The target is a bacterial C40 family peptidase.

Target sequence: MRQKAASSLTLQQCRINLPRTAQQQYDVTQHIPLSEAQAGDLVFFHSTYNAGSYITHVGIYLGNNRMFHAGDPIGYADLTSPYWQQHLVGAGRIKQ

Starting minibinder: QEETFYLPVEGPSKKAPDSYVEMFQDAAKILLKRLGKKASDFTVKPVSDPDDPAGYYIEIRRKQ

All structures and binding outcomes here are computed predictions rather than measurements.

## Round 1: P12V, F24L

Together, P12V and F24L strengthen predicted binding. In the binder's helix, F24 lies against target F68 and I74, while the smaller L24 keeps only F68. Loop residue P12 grazes target D72, and V12 has no stable partner. Elsewhere, binder Y6 gains a hydrogen bond to target R20, and binder R34 to the backbone of target A39. Leucine may let the helix settle better, but neither edit is tested alone. Both carry forward into the parent, the best design so far.

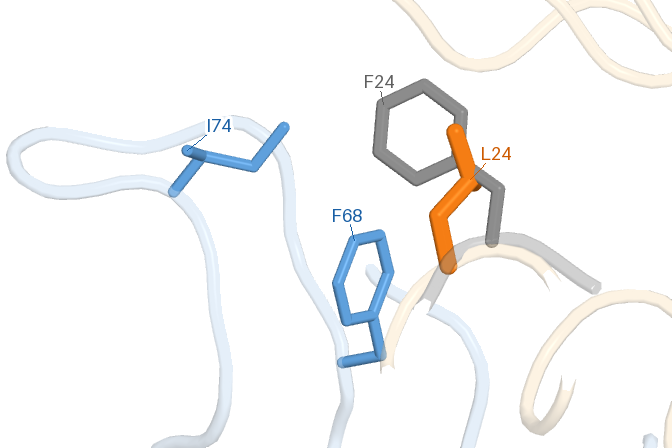
F24L beside target F68 and I74, with the old side chain gray, the new one orange and target residues blue. In every panel, a dashed line is a polar contact in that particular model; the text goes by what most predictions agree on, which may be fewer bonds.

## Round 2: P8A, Y20A, K37V

The outcome of P8A, Y20A and K37V is a less stable modelled complex. All three sit in binder loops. P8 rests on target T21 and V58, whereas alanine reaches only T21. A20 still meets target I74, and position 37 stays marginal to target I16. The backbone hydrogen bond from binder T4 to target L18 also disappears, so the rigid proline may help hold the preceding strand in place. The parent stays.

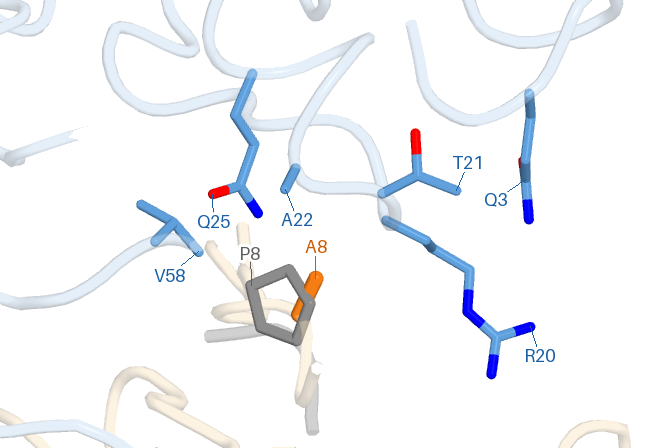
P8A with target T21, A22 and V58.

## Round 3: F5L, D49E

Within the binder, F5L plus D49E decreases predicted affinity. F5, on the first strand, lies against target I16 and L18. In the variant the binder shifts, and L5 finds no lasting contact. Loop position 49 goes from brushing target K4 and A5 to brushing target R20, and binder E10 leaves target H57. Either edit could be behind the shift, and neither is kept.

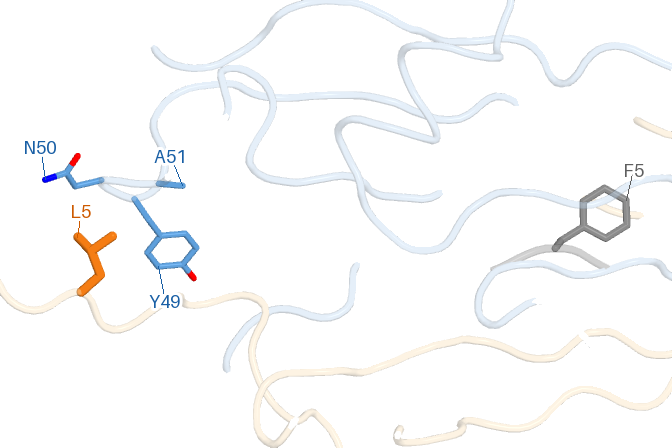
F5L with the old binder laid onto the new pose, near target Y49, N50 and A51.

## Round 4: F5L, V12I

When introduced into the parent, F5L and V12I have essentially no effect on predicted binding. This time L5 retains phenylalanine's contacts with target I16 and L18, and loop position 12 stays free. Leucine can apparently serve this hydrophobic patch, which suggests the previous shift is not due to F5L alone. The parent is unchanged.

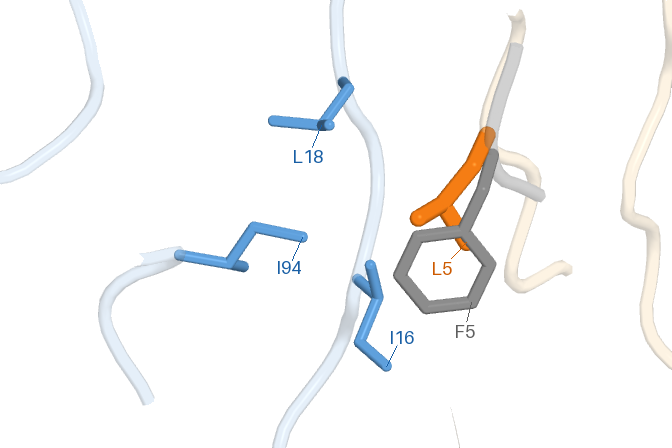
F5L beside target I16, L18 and I94.

## Round 5: A27L, L31V, G55Q

With A27L, L31V and G55Q, predicted affinity is far worse. In the parent's helix, A27 fits against target I60 and F68, and L31 against target I60 and I94. Loop residue G55 only skims target R2. The variant cannot be placed reliably, so its contacts are unknown. Leucine may crowd the space at 27 while valine underfills it at 31. The edits are dropped.

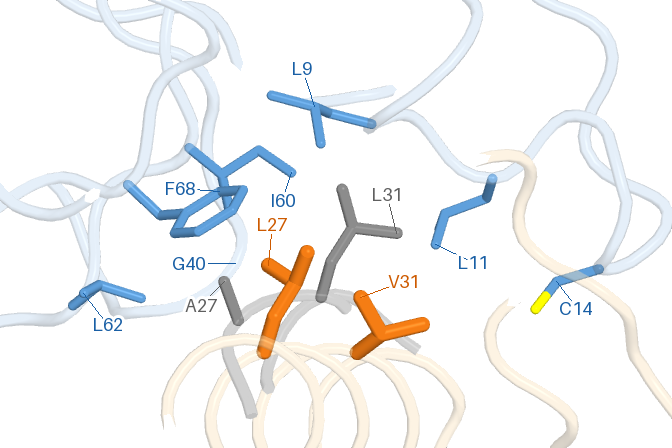
A27L and L31V near target I60, L62 and F68.

## Round 6: I30Q, L31Y

I30Q and L31Y in the binder greatly weaken predicted binding. These helix positions normally meet target A39 (from I30) and target I60 and I94 (from L31). No dependable pose emerges for the variant. A polar amide and a bulky phenol plausibly suit this nonpolar surface poorly, though their effects cannot be separated. The parent stands.

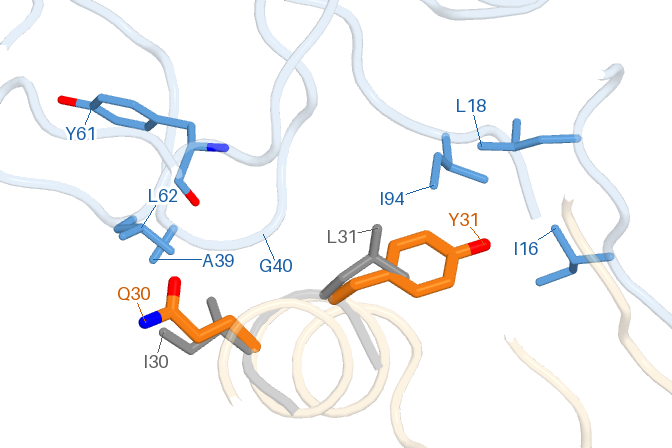
I30Q and L31Y laid onto the parent's pose, near target A39, L62 and I94.

## Round 7: E10H, M23L, Y56V

The combination of E10H, M23L and Y56V strongly destabilizes the modelled complex. Loop residue E10 lies against target Y49 and H57 and forms a backbone-to-backbone hydrogen bond with target A70, while H10 merely grazes A70. In the helix, M23 spans target F68, G75 and Y76, but the shorter, branched leucine reaches only F68. Position 56, on the third strand, has no stable contact either way. The losses at 10 and 23 are both plausible causes, and nothing is kept.

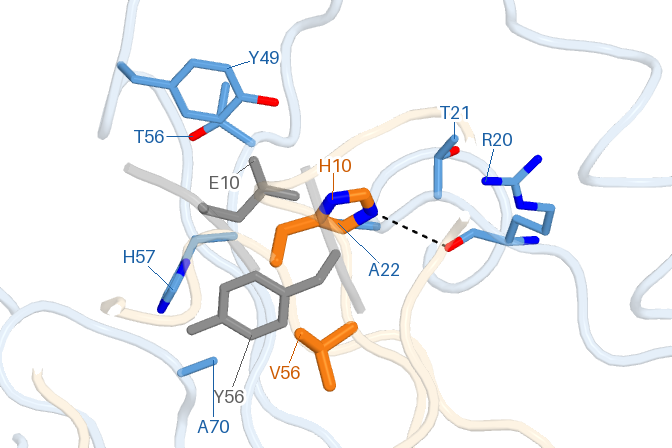
E10H and Y56V with target R20, Y49, H57 and A70.

## Round 8: E3Q, A28L

Making E3Q and A28L lowers the binder's predicted affinity. On the first strand, E3 only skirts target residues 14 to 17, whereas Q3 hydrogen-bonds to the backbone of target C14 and leans on R15. Helix position 28 hardly reaches target I60 with either side chain. Meanwhile, binder Y6 loses its hydrogen bond to target R20, and binder L7 leaves target V58. The local gain may be outweighed by these disturbances, and the parent stays.

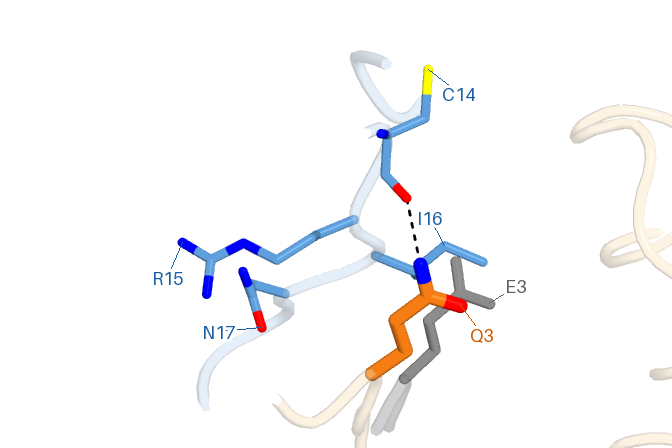
E3Q beside target C14, R15, I16 and N17.

## Round 9: K14M, I30D

Introducing K14M and I30D severely impairs predicted binding. In this parent, loop residue K14 has no regular partner, and I30 sits on target A39. The variant has no trustworthy pose to inspect. Pressing a carboxylate against a nonpolar surface is costly, and aspartate is a poor helix former, so I30D is the likelier cause, although K14M is not ruled out. Both are discarded.

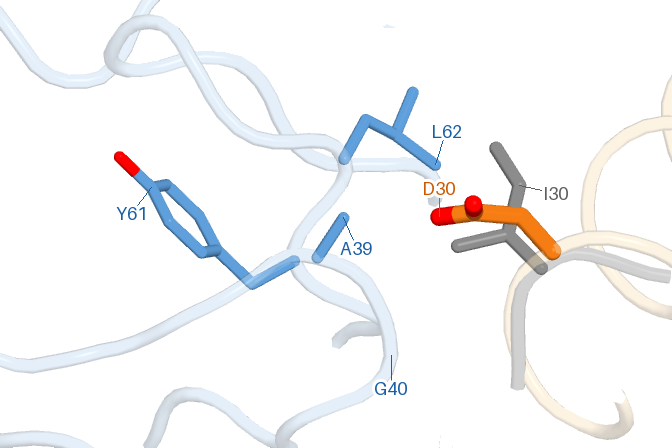
I30D laid onto the parent's pose, near target A39, G40, Y61 and L62.

## Round 10: L24I, I30M

After L24I and I30M, predicted affinity worsens. I24 touches target F68 as leucine does, and M30 keeps target A39 while adding L62. However, binder R34 loses its hydrogen bond to the target A39 backbone, and binder L7 loses target V58. Beta branching at 24 or a longer chain at 30 might alter how the helix sits. The parent is retained.

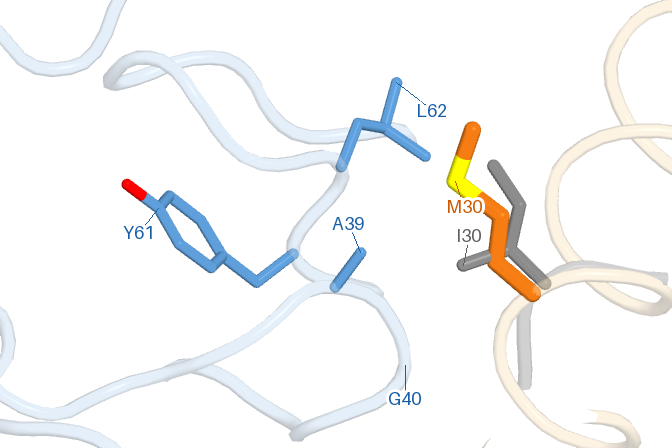
I30M with target A39, G40, Y61 and L62.

## Round 11: E10T, A27G, Y56I

E10T, A27G and Y56I sharply weaken predicted binding. They replace the glutamate that meets target Y49, H57 and A70, remove the methyl group facing target I60 and F68, and alter a strand residue with no firm target contact. The variant's placement is too uncertain to read. Glycine may also loosen the helix, but no single edit can be blamed, and none is kept.

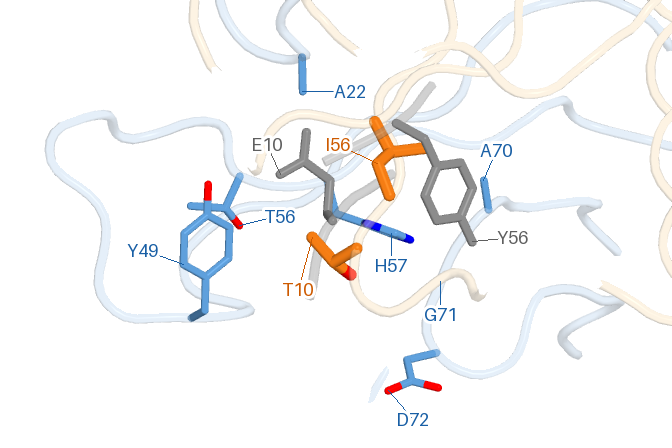
E10T and Y56I near target Y49, H57 and A70.

## Round 12: Q1M, I30V, K37R

The outcome of Q1M, I30V and K37R is a more stable modelled complex. At the binder's N terminus, a glancing contact with target C14 gives way to M1 lying against target R15. V30 keeps target A39 and adds L62. Loop residue R37 rests on target I16, which lysine only brushes, and hydrogen-bonds to the target C14 backbone. Binder E3 also bonds to the target I16 backbone, and binder D49 forms a salt bridge with target R20, though binder L31 loses target I94.

M30 reaches L62 too in round 10, so that contact alone is an unlikely explanation. A closer fit around target residues 14 to 16 may contribute. This variant becomes the parent.

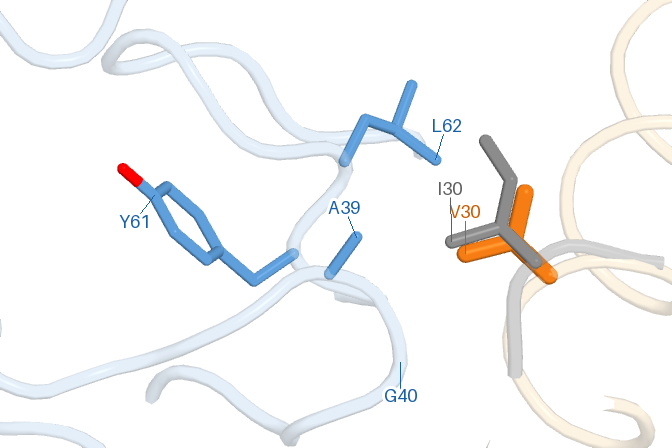
I30V with target A39, G40, Y61 and L62.

## Round 13: L7I, P8L, G36S

Within the binder, L7I, P8L and G36S greatly decrease predicted affinity. On the first strand, L7 nestles among target V58, F68 and A70, while I7 meets I60 instead. L8 keeps target T21 but trades proline's contacts with A22 and V58 for R20. Loop position 36 remains unengaged. Binder F5 also loses target L18, and binder E10 loses target H57, suggesting that the strand and following loop are seated differently. The parent stays.

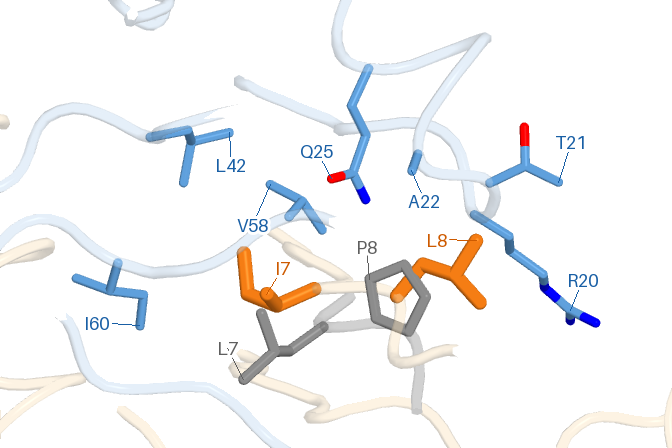
L7I and P8L among target R20, T21, A22, V58 and I60.

## Round 14: Y20K, D51N

When introduced together, Y20K and D51N improve predicted binding. Both are in binder loops. K20 preserves tyrosine's contact with target I74 and adds a hydrogen bond to its backbone, which suits a hydrocarbon chain ending in an amine. Position 51 has no stable partner before or after. Binder V12 now meets target Y49, and binder K14 forms a salt bridge with target D72, while binder A27 loses target I60. The contacts point toward Y20K, but D51N could act indirectly. Both enter the parent.

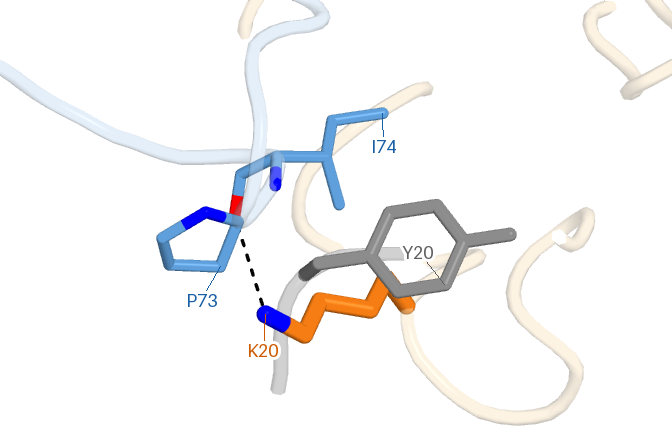
Y20K beside target P73 and I74.

## Round 15: F5L, E10T

With F5L and E10T, predicted affinity falls steeply. L5 still covers target I16 and L18. T10 keeps the backbone bond with target A70 and hydrogen-bonds to H57, but lacks glutamate's hydrogen bond to target T48 and its contact with Y49. Binder V12 and K14 also lose target Y49 and D72. Since F5L is tolerated in round 4, the short threonine is the stronger suspect. Neither edit is kept.

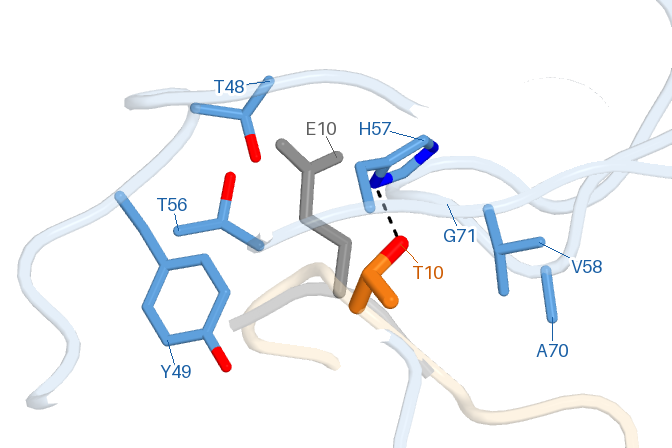
E10T with target T48, Y49, H57 and A70.

## Round 16: E10T, Y56I

E10T and Y56I in the binder greatly weaken predicted binding. T10 again holds target H57 and A70 while missing T48 and Y49, and position 56 stays clear of lasting contact. Binder V12 loses target Y49, and binder D52 loses its salt bridge with target R20. Regained contacts, such as binder L7 with target V58, apparently do not compensate. The repeated pattern suggests that glutamate's reach matters, although E10T is never tested alone. The parent stays.

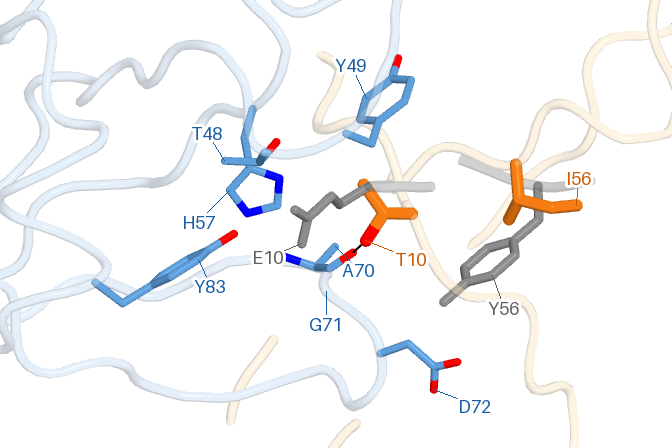
E10T and Y56I near target T48, Y49, H57 and A70.

## The final design and what the target wants

The best design is the one from round 14, carrying Q1M, P12V, Y20K, F24L, I30V, K37R and D51N. It is predicted to bind far better than the start, with a confidently modelled interface.

Final sequence: MEETFYLPVEGVSKKAPDSKVEMLQDAAKVLLKRLGRKASDFTVKPVSDPNDPAGYYIEIRRKQ

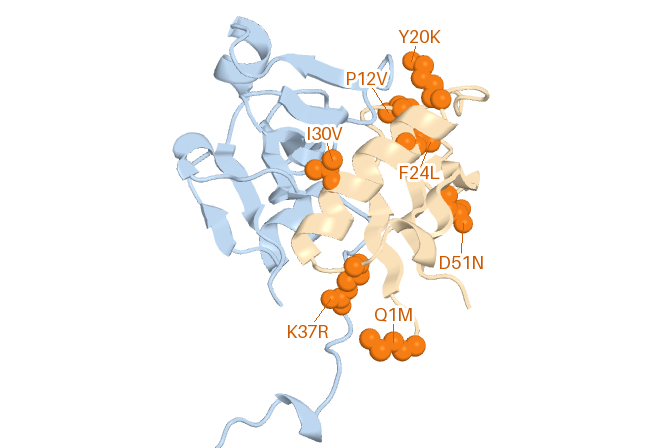
The final complex, with the target pale blue, the binder pale orange and side chains that differ from the start as orange spheres.

Because edits come in groups, preferences at single positions are inferences. The predictions favor a first strand whose backbone pairs with target L18, with phenylalanine or possibly leucine at binder position 5. Binder L7 and P8 cover the patch around target V58, F68 and A70. In the next loop, they favor glutamate at 10 reaching target T48, Y49 and H57, with lysines at 14 and 20 for target D72 and the I74 backbone.

On the helix, the predictions favor closely sized nonpolar side chains: M23, L24 and A27 against target F68, V30 against target A39 and L62, and L31 against target I60. Around that core, binder R34 pairs with target D41, binder R37 with the target C14 backbone, and binder D49 and D52 with target R20.

The changes to avoid are those seen in the weakest predicted binders: replacing binder E10, reshaping L7 and P8, resizing A27 or L31, and putting a polar or charged side chain at position 30.